Q: The target is a response regulator from Hyphomicrobiales, possibly just one domain of it.

Target sequence: MQASILIVEDEWLIAEDYASTLTQAGYYVVGPCPSVDAALAALDQESIDAAVLDIQLHDETSFPVAKRLQSLGIPFAFLSGQGREHLPSELATCSLLPKPVARAALLTVASQLSSDATLQKKRR

Starting nanobody, numbered sequentially along the chain: QVQLVESGGGLVQAGGSLRLSCAASGSISGYYRMGWYRQAPGKQRELVAAIGSDGKTNYADSVKGRFTISRDNAKNTVYLQMNSLKPGDTAVYYCNLKEIVRFRLVDYWGQGTQVTVSS

Here is the predicted structure of the unmutated complex.
């Protein structure tokens, strides 16, 4: 399986841990991207099947990336140290993993997202 | 293009100290991390310590409390202070820099510096 997964995370060591975990499991990793601008550029320039987004980046949220992923029909999950109550209403039903994210939990959500991406390959 | 130059390895008695340095040169993005890996004969290369461009650090359990990674931002140089050295710390120590190039994680490696701890 060679699904392409975007990682959006601004803390390098955490981002590297996610990237290593997914790479070792056979995924193609795009990023990590530390900002909304970098993530949006990746969506414009790379083939991306699914995404994993930390909600809080340095001085912004990843919500604009999530909204773009929704518009593109690309499945994703949020990572958060906060609960669902901090999500905008239009994102309230999105998948959310509480931080700290265990490697097994990350792999489980990546598998689910990859399956969803396969079913939604007709993005046209 | 990033080049890494290590220094500071050598032979030391058990219980002693060494300080490794790694100077990075070339074009480096603002989102990266530097660190040290080590490889003993017949073993896999393992992470020893890392420090991100955000200043956050991580240590292998086997060196926690004995080794300290630090960074001089002005010189693009990281240091590994190794105290209370044990024979099991004997290895080639490699400097590593990871950054994102064209949305991909890219590794750069130094040539390695030998650390030998005698009992």
């Amino acid at each position: 399986m060679q699904a392409s997964i975007l990682i959006v995370e601004d803390e390098w060591l955490i981002a590297e841990d996610y990237a290593s975990t997914l790479t070792q499991a056979g995924y193609y990793v795009v990023g990590p991207c530390p900002s909304v601008d970098a993530a949006l550029a990746a969506l414009d320039q790379e083939s991306i099947d699914a995404a994993v987004l930390d909600i809080q980046l340095h001085d912004e949220t990843s919500f604009p990336v999530a909204k773009r992923l929704q518009s593109l029909g690309i499945p994703f999950a949020f990572l958060s140290g906060q609960g669902r109550e901090h999500l905008p209403s239009e994102l309230a039903t999105c998948s959310l993993l509480p931080k700290p994210v265990a490697r097994a939990a990350l792999l489980t959500v990546a598998s689910q997202l990859s399956s969803d991406a396969t079913l939604q390959k007709k993005r046209r | 293009q990033v080049q890494l130059v290590e220094s500071g390895g050598g032979l030391v008695q058990a219980g002693g100290s060494l300080r490794l340095s790694c100077a990075a040169s070339g074009s480096i993005s603002g989102y990266y991390r530097m660190g040290w890996y080590r490889q003993a004969p017949g073993k896999q290369r393992e992470l020893v310590a890392a420090i991100g461009s955000d200043g956050k650090t991580n240590y292998a359990d086997s060196v926690k409390g004995r080794f300290t990674i630090s960074r001089d931002n002005a010189k693009n140089t990281v240091y590994l202070q190794m105290n209370s050295l044990k024979p099991g710390d004997t290895a080639v120590y490699y400097c590593n820099l990871k950054e994102i190039v064209r949305f991909r994680l890219v590794d750069y490696w130094g040539q390695g510096t030998q650390v030998t701890v005698s009992s």

A: All the structures and binding outcomes here are computer predictions, not measurements.

Q: What happens in the first trial, with tryptophan in place of the binder's Asp54 in CDR2?

A: Predicted binding is essentially unchanged. Asp54 has no consistent contact with the target, whereas the tryptophan lies against the target's Asp10 and His58 and hydrogen bonds to the histidine. Elsewhere, the binder's Ser53 gains a hydrogen bond to target Trp12, and its Arg33 loses contact with target Leu13. The new contacts bring no clear net benefit, so the starting design remains the template, the running best on which each edit is made.

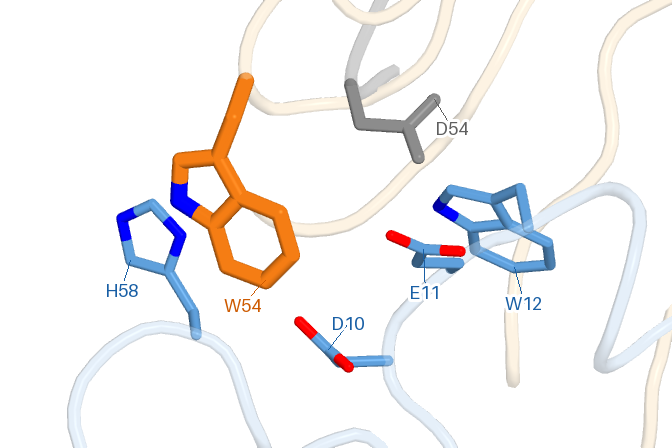
Tryptophan in place of Asp54, near target Asp10, Glu11, Trp12 and His58, with the old side chain gray, the new one orange and target residues blue. Dashes in these pictures mark polar contacts in a single prediction; the text counts only contacts that most of the models share.

Q: And asparagine in place of the binder's Tyr32, in CDR1?

A: Predicted affinity increases, and this design becomes the template. Both side chains only graze the target's Trp12, and the binder's Arg33 loses its contact with target Leu13. These contacts do not explain the gain. The smaller, polar residue may suit the shape of CDR1 better, but that is conjecture.

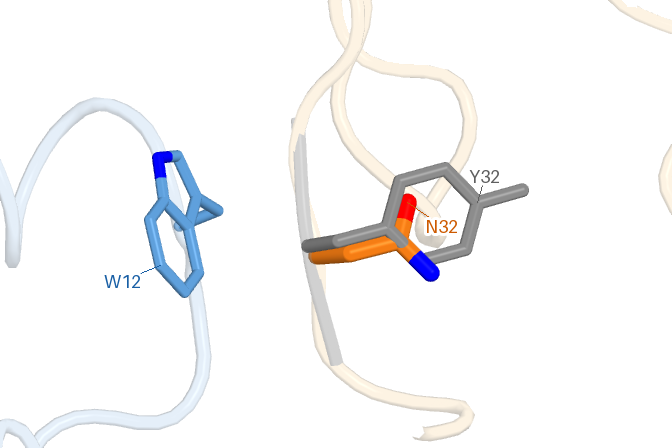
Asparagine in place of Tyr32, beside target Trp12.

Q: How does glutamate fare in place of Ile100, in the binder's CDR3?

A: Computed binding goes down sharply. Ile100 rests against the target's Trp12 and Pro32, whose rings offer a nonpolar surface. With glutamate, the nanobody cannot be placed reliably on the target, so there are no new contacts to describe. A charge is probably costly to bury here, especially near an acidic stretch of the target. The template keeps isoleucine.

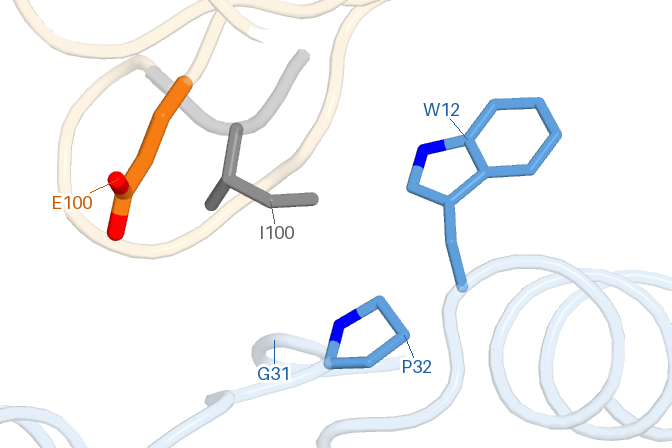
Glutamate in place of Ile100, with target Trp12, Gly31 and Pro32.

Q: Back in CDR2, what about phenylalanine in place of Asp54?

A: Predicted binding is reduced, and the edit is dropped. In this template, Asp54 sits near the target's Glu11, another negative charge. Phenylalanine removes that pairing but finds no stable contact of its own, and the binder's Tyr31 loses a hydrogen bond to the backbone of target Glu9. Since tryptophan reached the target and was predicted to be neutral, the drawback may be an exposed ring with no partner.

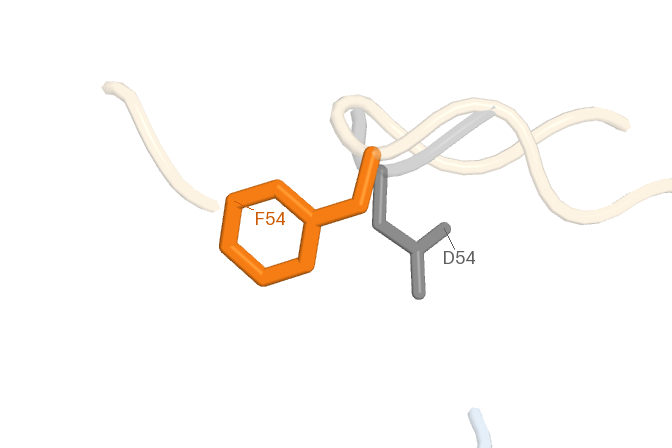
Phenylalanine in place of Asp54, with the old binder laid onto the new pose and no target residue close enough to draw.

Q: What does serine do in place of Lys56, in the same loop?

A: The edit is predicted to be neutral. Lys56 forms a salt bridge with the target's Glu11, while the short serine only brushes target Leu13. The bridge seems to add little, as is common when water competes for exposed charges. The template stays as it is.

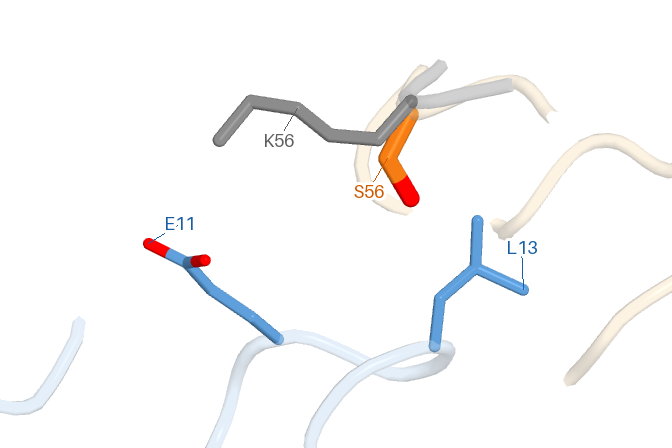
Serine in place of Lys56, with target Glu11 and Leu13.

Q: Suppose the binder has valine in place of Glu99, in CDR3?

A: Predicted affinity decreases, so glutamate stays. Either residue makes only glancing contact with the target's Trp12, which leaves the loss unexplained. An effect on the conformation of CDR3 is one possibility.

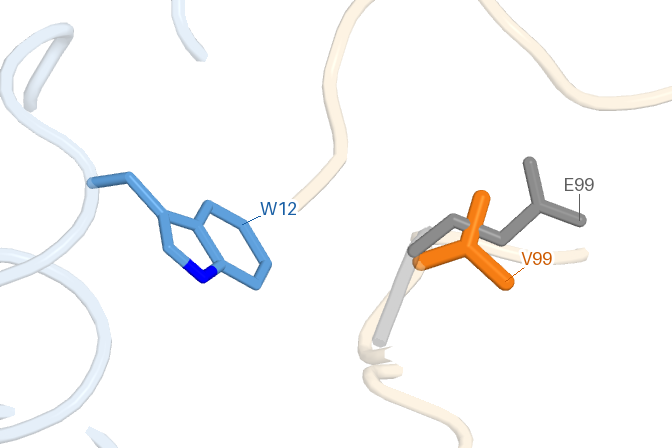
Valine in place of Glu99, beside target Trp12.

Q: What comes of leucine in place of Tyr31, in the binder's CDR1?

A: This is predicted to be strongly deleterious. Tyr31 lies against the target's Asp10, Trp12 and Pro34 and hydrogen bonds to the backbone of Glu9. The leucine variant has no trustworthy modelled arrangement on the target. Leucine is hydrophobic but branched, so the site may need a flat ring, the hydrogen bond, or both. Tyrosine is retained.

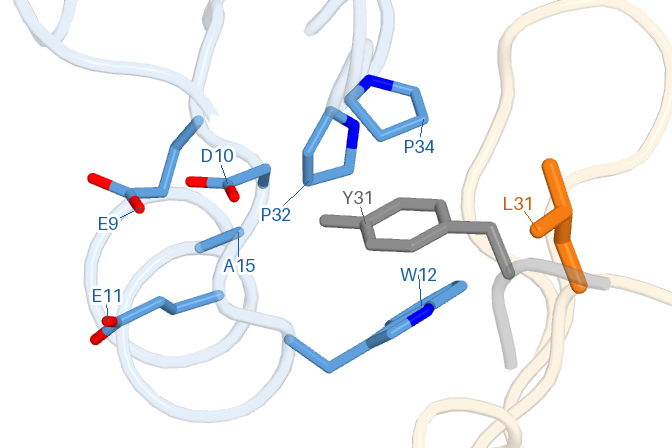
Leucine in place of Tyr31, with target Glu9, Asp10, Glu11, Trp12, Ala15, Pro32 and Pro34.

Q: And isoleucine in place of Leu105, in CDR3?

A: Predicted binding is greatly improved, and the template now carries Ile105 along with Asn32. Leucine touches the target's Trp12, while isoleucine keeps that contact and also reaches target Pro32. The two are isomers, so the gain probably comes from shape. Branching closer to the backbone may fit the surface between the Trp12 helix and the Pro32 loop more snugly.

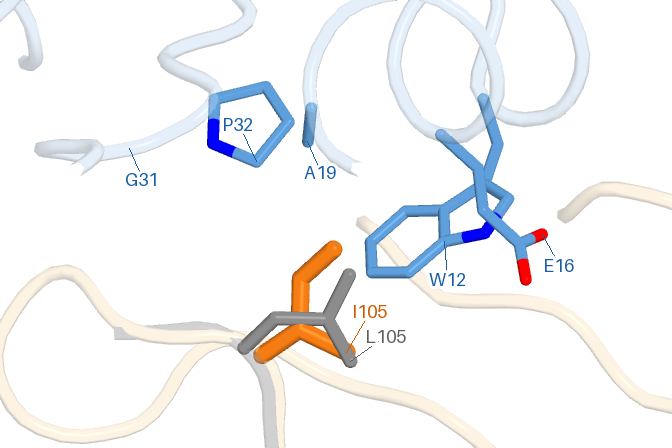
Isoleucine in place of Leu105, with target Trp12, Glu16, Ala19, Gly31 and Pro32.

Q: What about isoleucine in place of Phe103, also in CDR3?

A: There is a large decrease in predicted affinity, and the edit is discarded. Phe103 nestles against the target's Val30 on a strand, Ala41, Ala42 and Gln45 on a helix, and Glu46 just beyond. Its backbone also hydrogen bonds to that of target Gly31. With isoleucine, the prediction settles on no dependable complex. A shorter, branched side chain presumably cannot cover the surface that the ring does.

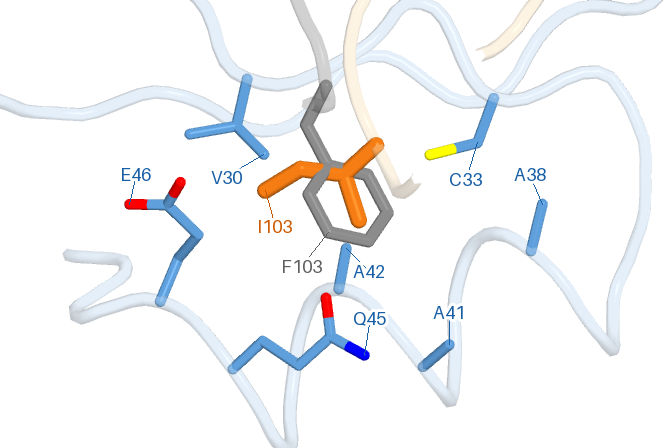
Isoleucine in place of Phe103, with target Val30, Cys33, Ala38, Ala41, Ala42, Gln45 and Glu46.

Q: And glycine in place of Phe103?

A: Computed binding again goes down steeply, so phenylalanine stays. Glycine preserves the backbone hydrogen bond to the target's Gly31 but loses all the packing of the ring. That bond alone appears insufficient, and together with the isoleucine result this points to a need for a large, probably aromatic side chain.

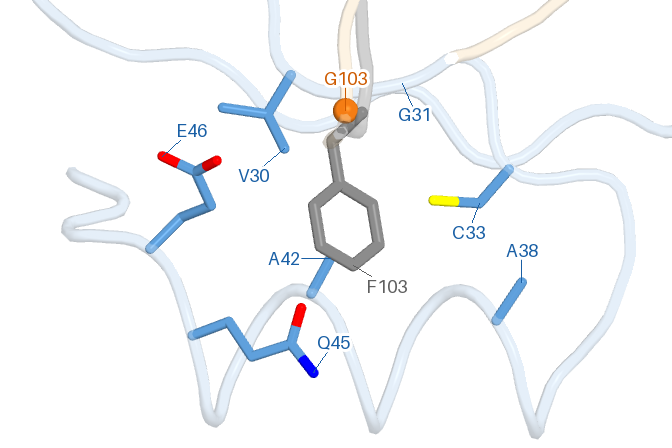
Glycine in place of Phe103, with target Val30, Gly31, Cys33, Ala38, Ala42, Gln45 and Glu46.

Q: With Ile105 present, what does tyrosine do in place of the binder's Asn32?

A: The reversal is predicted to be deleterious, and asparagine is kept. As before, both residues only skim the target's Trp12. The preference for asparagine therefore holds with either leucine or isoleucine at position 105, although the contacts still give no reason for it.

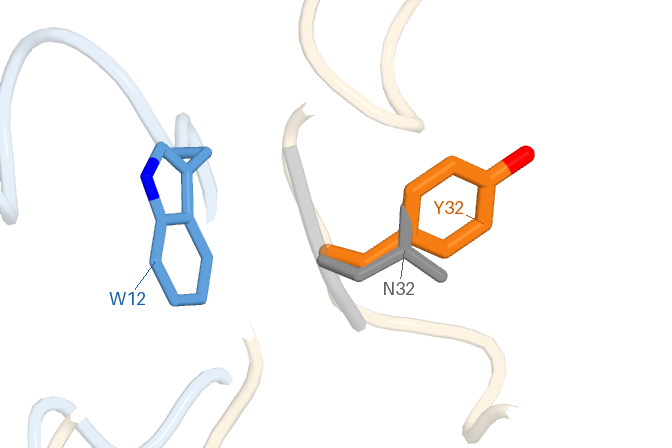
Tyrosine in place of Asn32, beside target Trp12.

Q: Next door, how about asparagine in place of Tyr31?

A: Predicted binding is much reduced. In this template, tyrosine contacts the target's Asp10, Trp12, Pro32 and Pro34 and bonds to the Glu9 backbone. Asparagine trades all that for a hydrogen bond to Trp12. Elsewhere, the binder's Asn58 meets target Leu13, its Ile105 meets target Glu16, and its Asp54 is no longer near target Glu11. None of this seems to make up for the missing ring, so Tyr31 remains.

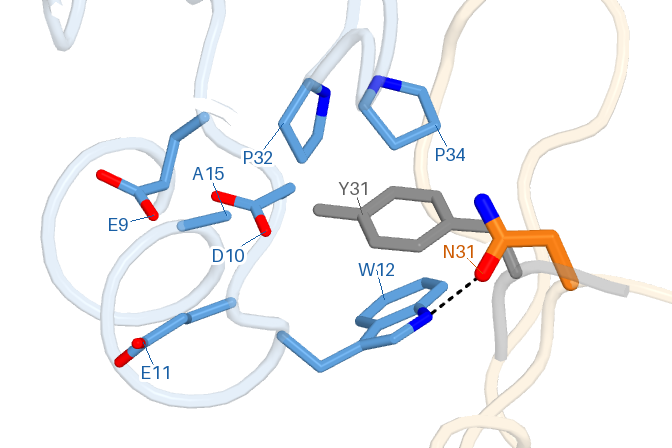
Asparagine in place of Tyr31, with target Glu9, Asp10, Glu11, Trp12, Ala15, Pro32 and Pro34.

Q: What follows from tyrosine in place of Ala50, in the binder's CDR2?

A: Predicted affinity decreases, and the template keeps alanine. Alanine scarcely reaches the target's Leu13, whereas tyrosine sits against it. The added contact does not account for a loss, though the bulky ring might crowd neighbouring binder residues.

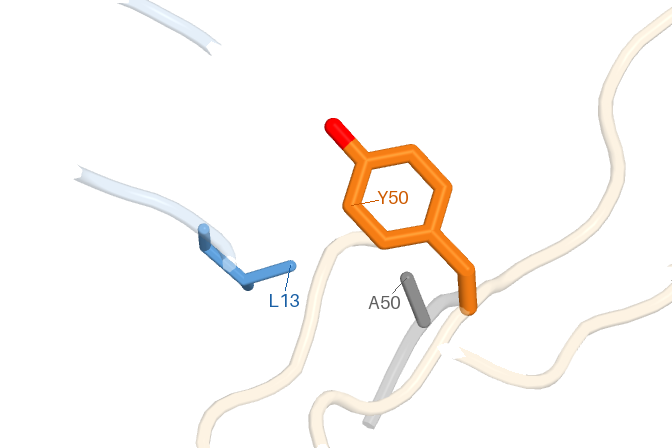
Tyrosine in place of Ala50, beside target Leu13.

Q: And glycine in place of Arg33, in CDR1?

A: Computed binding goes up, and Gly33 joins the template. In the outgoing template, Arg33 lies against the target's Trp12 and Leu13 and forms a salt bridge with Glu16. Glycine retains only a faint contact with Trp12, while the binder's Ile105 gains contact with Glu16. Removing the long side chain may let CDR3 settle better against this helix, or glycine may ease the CDR1 backbone. Either way, the salt bridge appears dispensable.

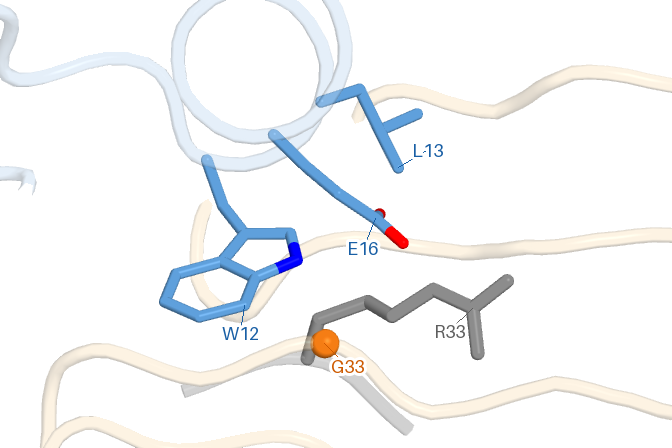
Glycine in place of Arg33, with target Trp12, Leu13 and Glu16.

Q: What about phenylalanine in place of the binder's Tyr31?

A: Predicted binding is about the same, so the template keeps tyrosine. Without the hydroxyl, the hydrogen bond to the target's Glu9 backbone disappears. The ring still lies against target Asp10, Trp12, Pro32 and Pro34, and adds Glu11 and Ala15. Set beside leucine and asparagine, this suggests that the aromatic ring matters far more than the hydrogen bond.

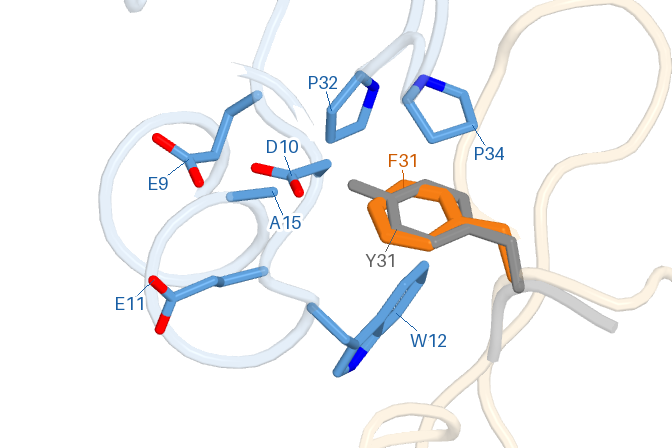
Phenylalanine in place of Tyr31, with target Glu9, Asp10, Glu11, Trp12, Ala15, Pro32 and Pro34.

Q: Which design comes out best overall?

A: The one carrying Asn32, Gly33 and Ile105. Its predicted binding is greatly improved over the start, and its interface is modelled with confidence.

Final sequence: QVQLVESGGGLVQAGGSLRLSCAASGSISGYNGMGWYRQAPGKQRELVAAIGSDGKTNYADSVKGRFTISRDNAKNTVYLQMNSLKPGDTAVYYCNLKEIVRFRIVDYWGQGTQVTVSS

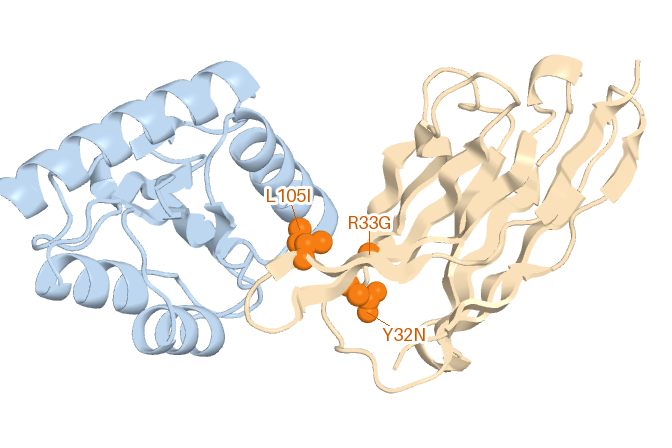
The whole final complex, with the target pale blue, the binder pale orange and the side chains that differ from the start as orange spheres.

Q: So what does this target want from a binder?

A: The predictions favor close-fitting, nonpolar side chains around the target's Trp12 and Pro32. On the binder, that means an aromatic ring at 31, isoleucine rather than glutamate at 100, and isoleucine rather than leucine at 105, where it finally rests against target Pro32 and Glu16. They also favor phenylalanine at 103, against the target helix bearing Ala41, Ala42 and Gln45, with its backbone bonded to target Gly31. The binder's Lys98 contacts target Trp12 and Glu16, and its Arg104 hydrogen bonds to target Tyr28, but neither is tested by an edit.

Around this core, the predictions prefer asparagine at binder position 32, glycine at 33, alanine at 50 and glutamate at 99, for reasons the contacts leave open. The salt bridges to the target's Glu11 and Glu16 appear optional. The predictions argue against giving up the rings at 31 or 103, putting a negative charge at 100, or adding aromatic bulk at 50 or 54 merely to reach more of the target.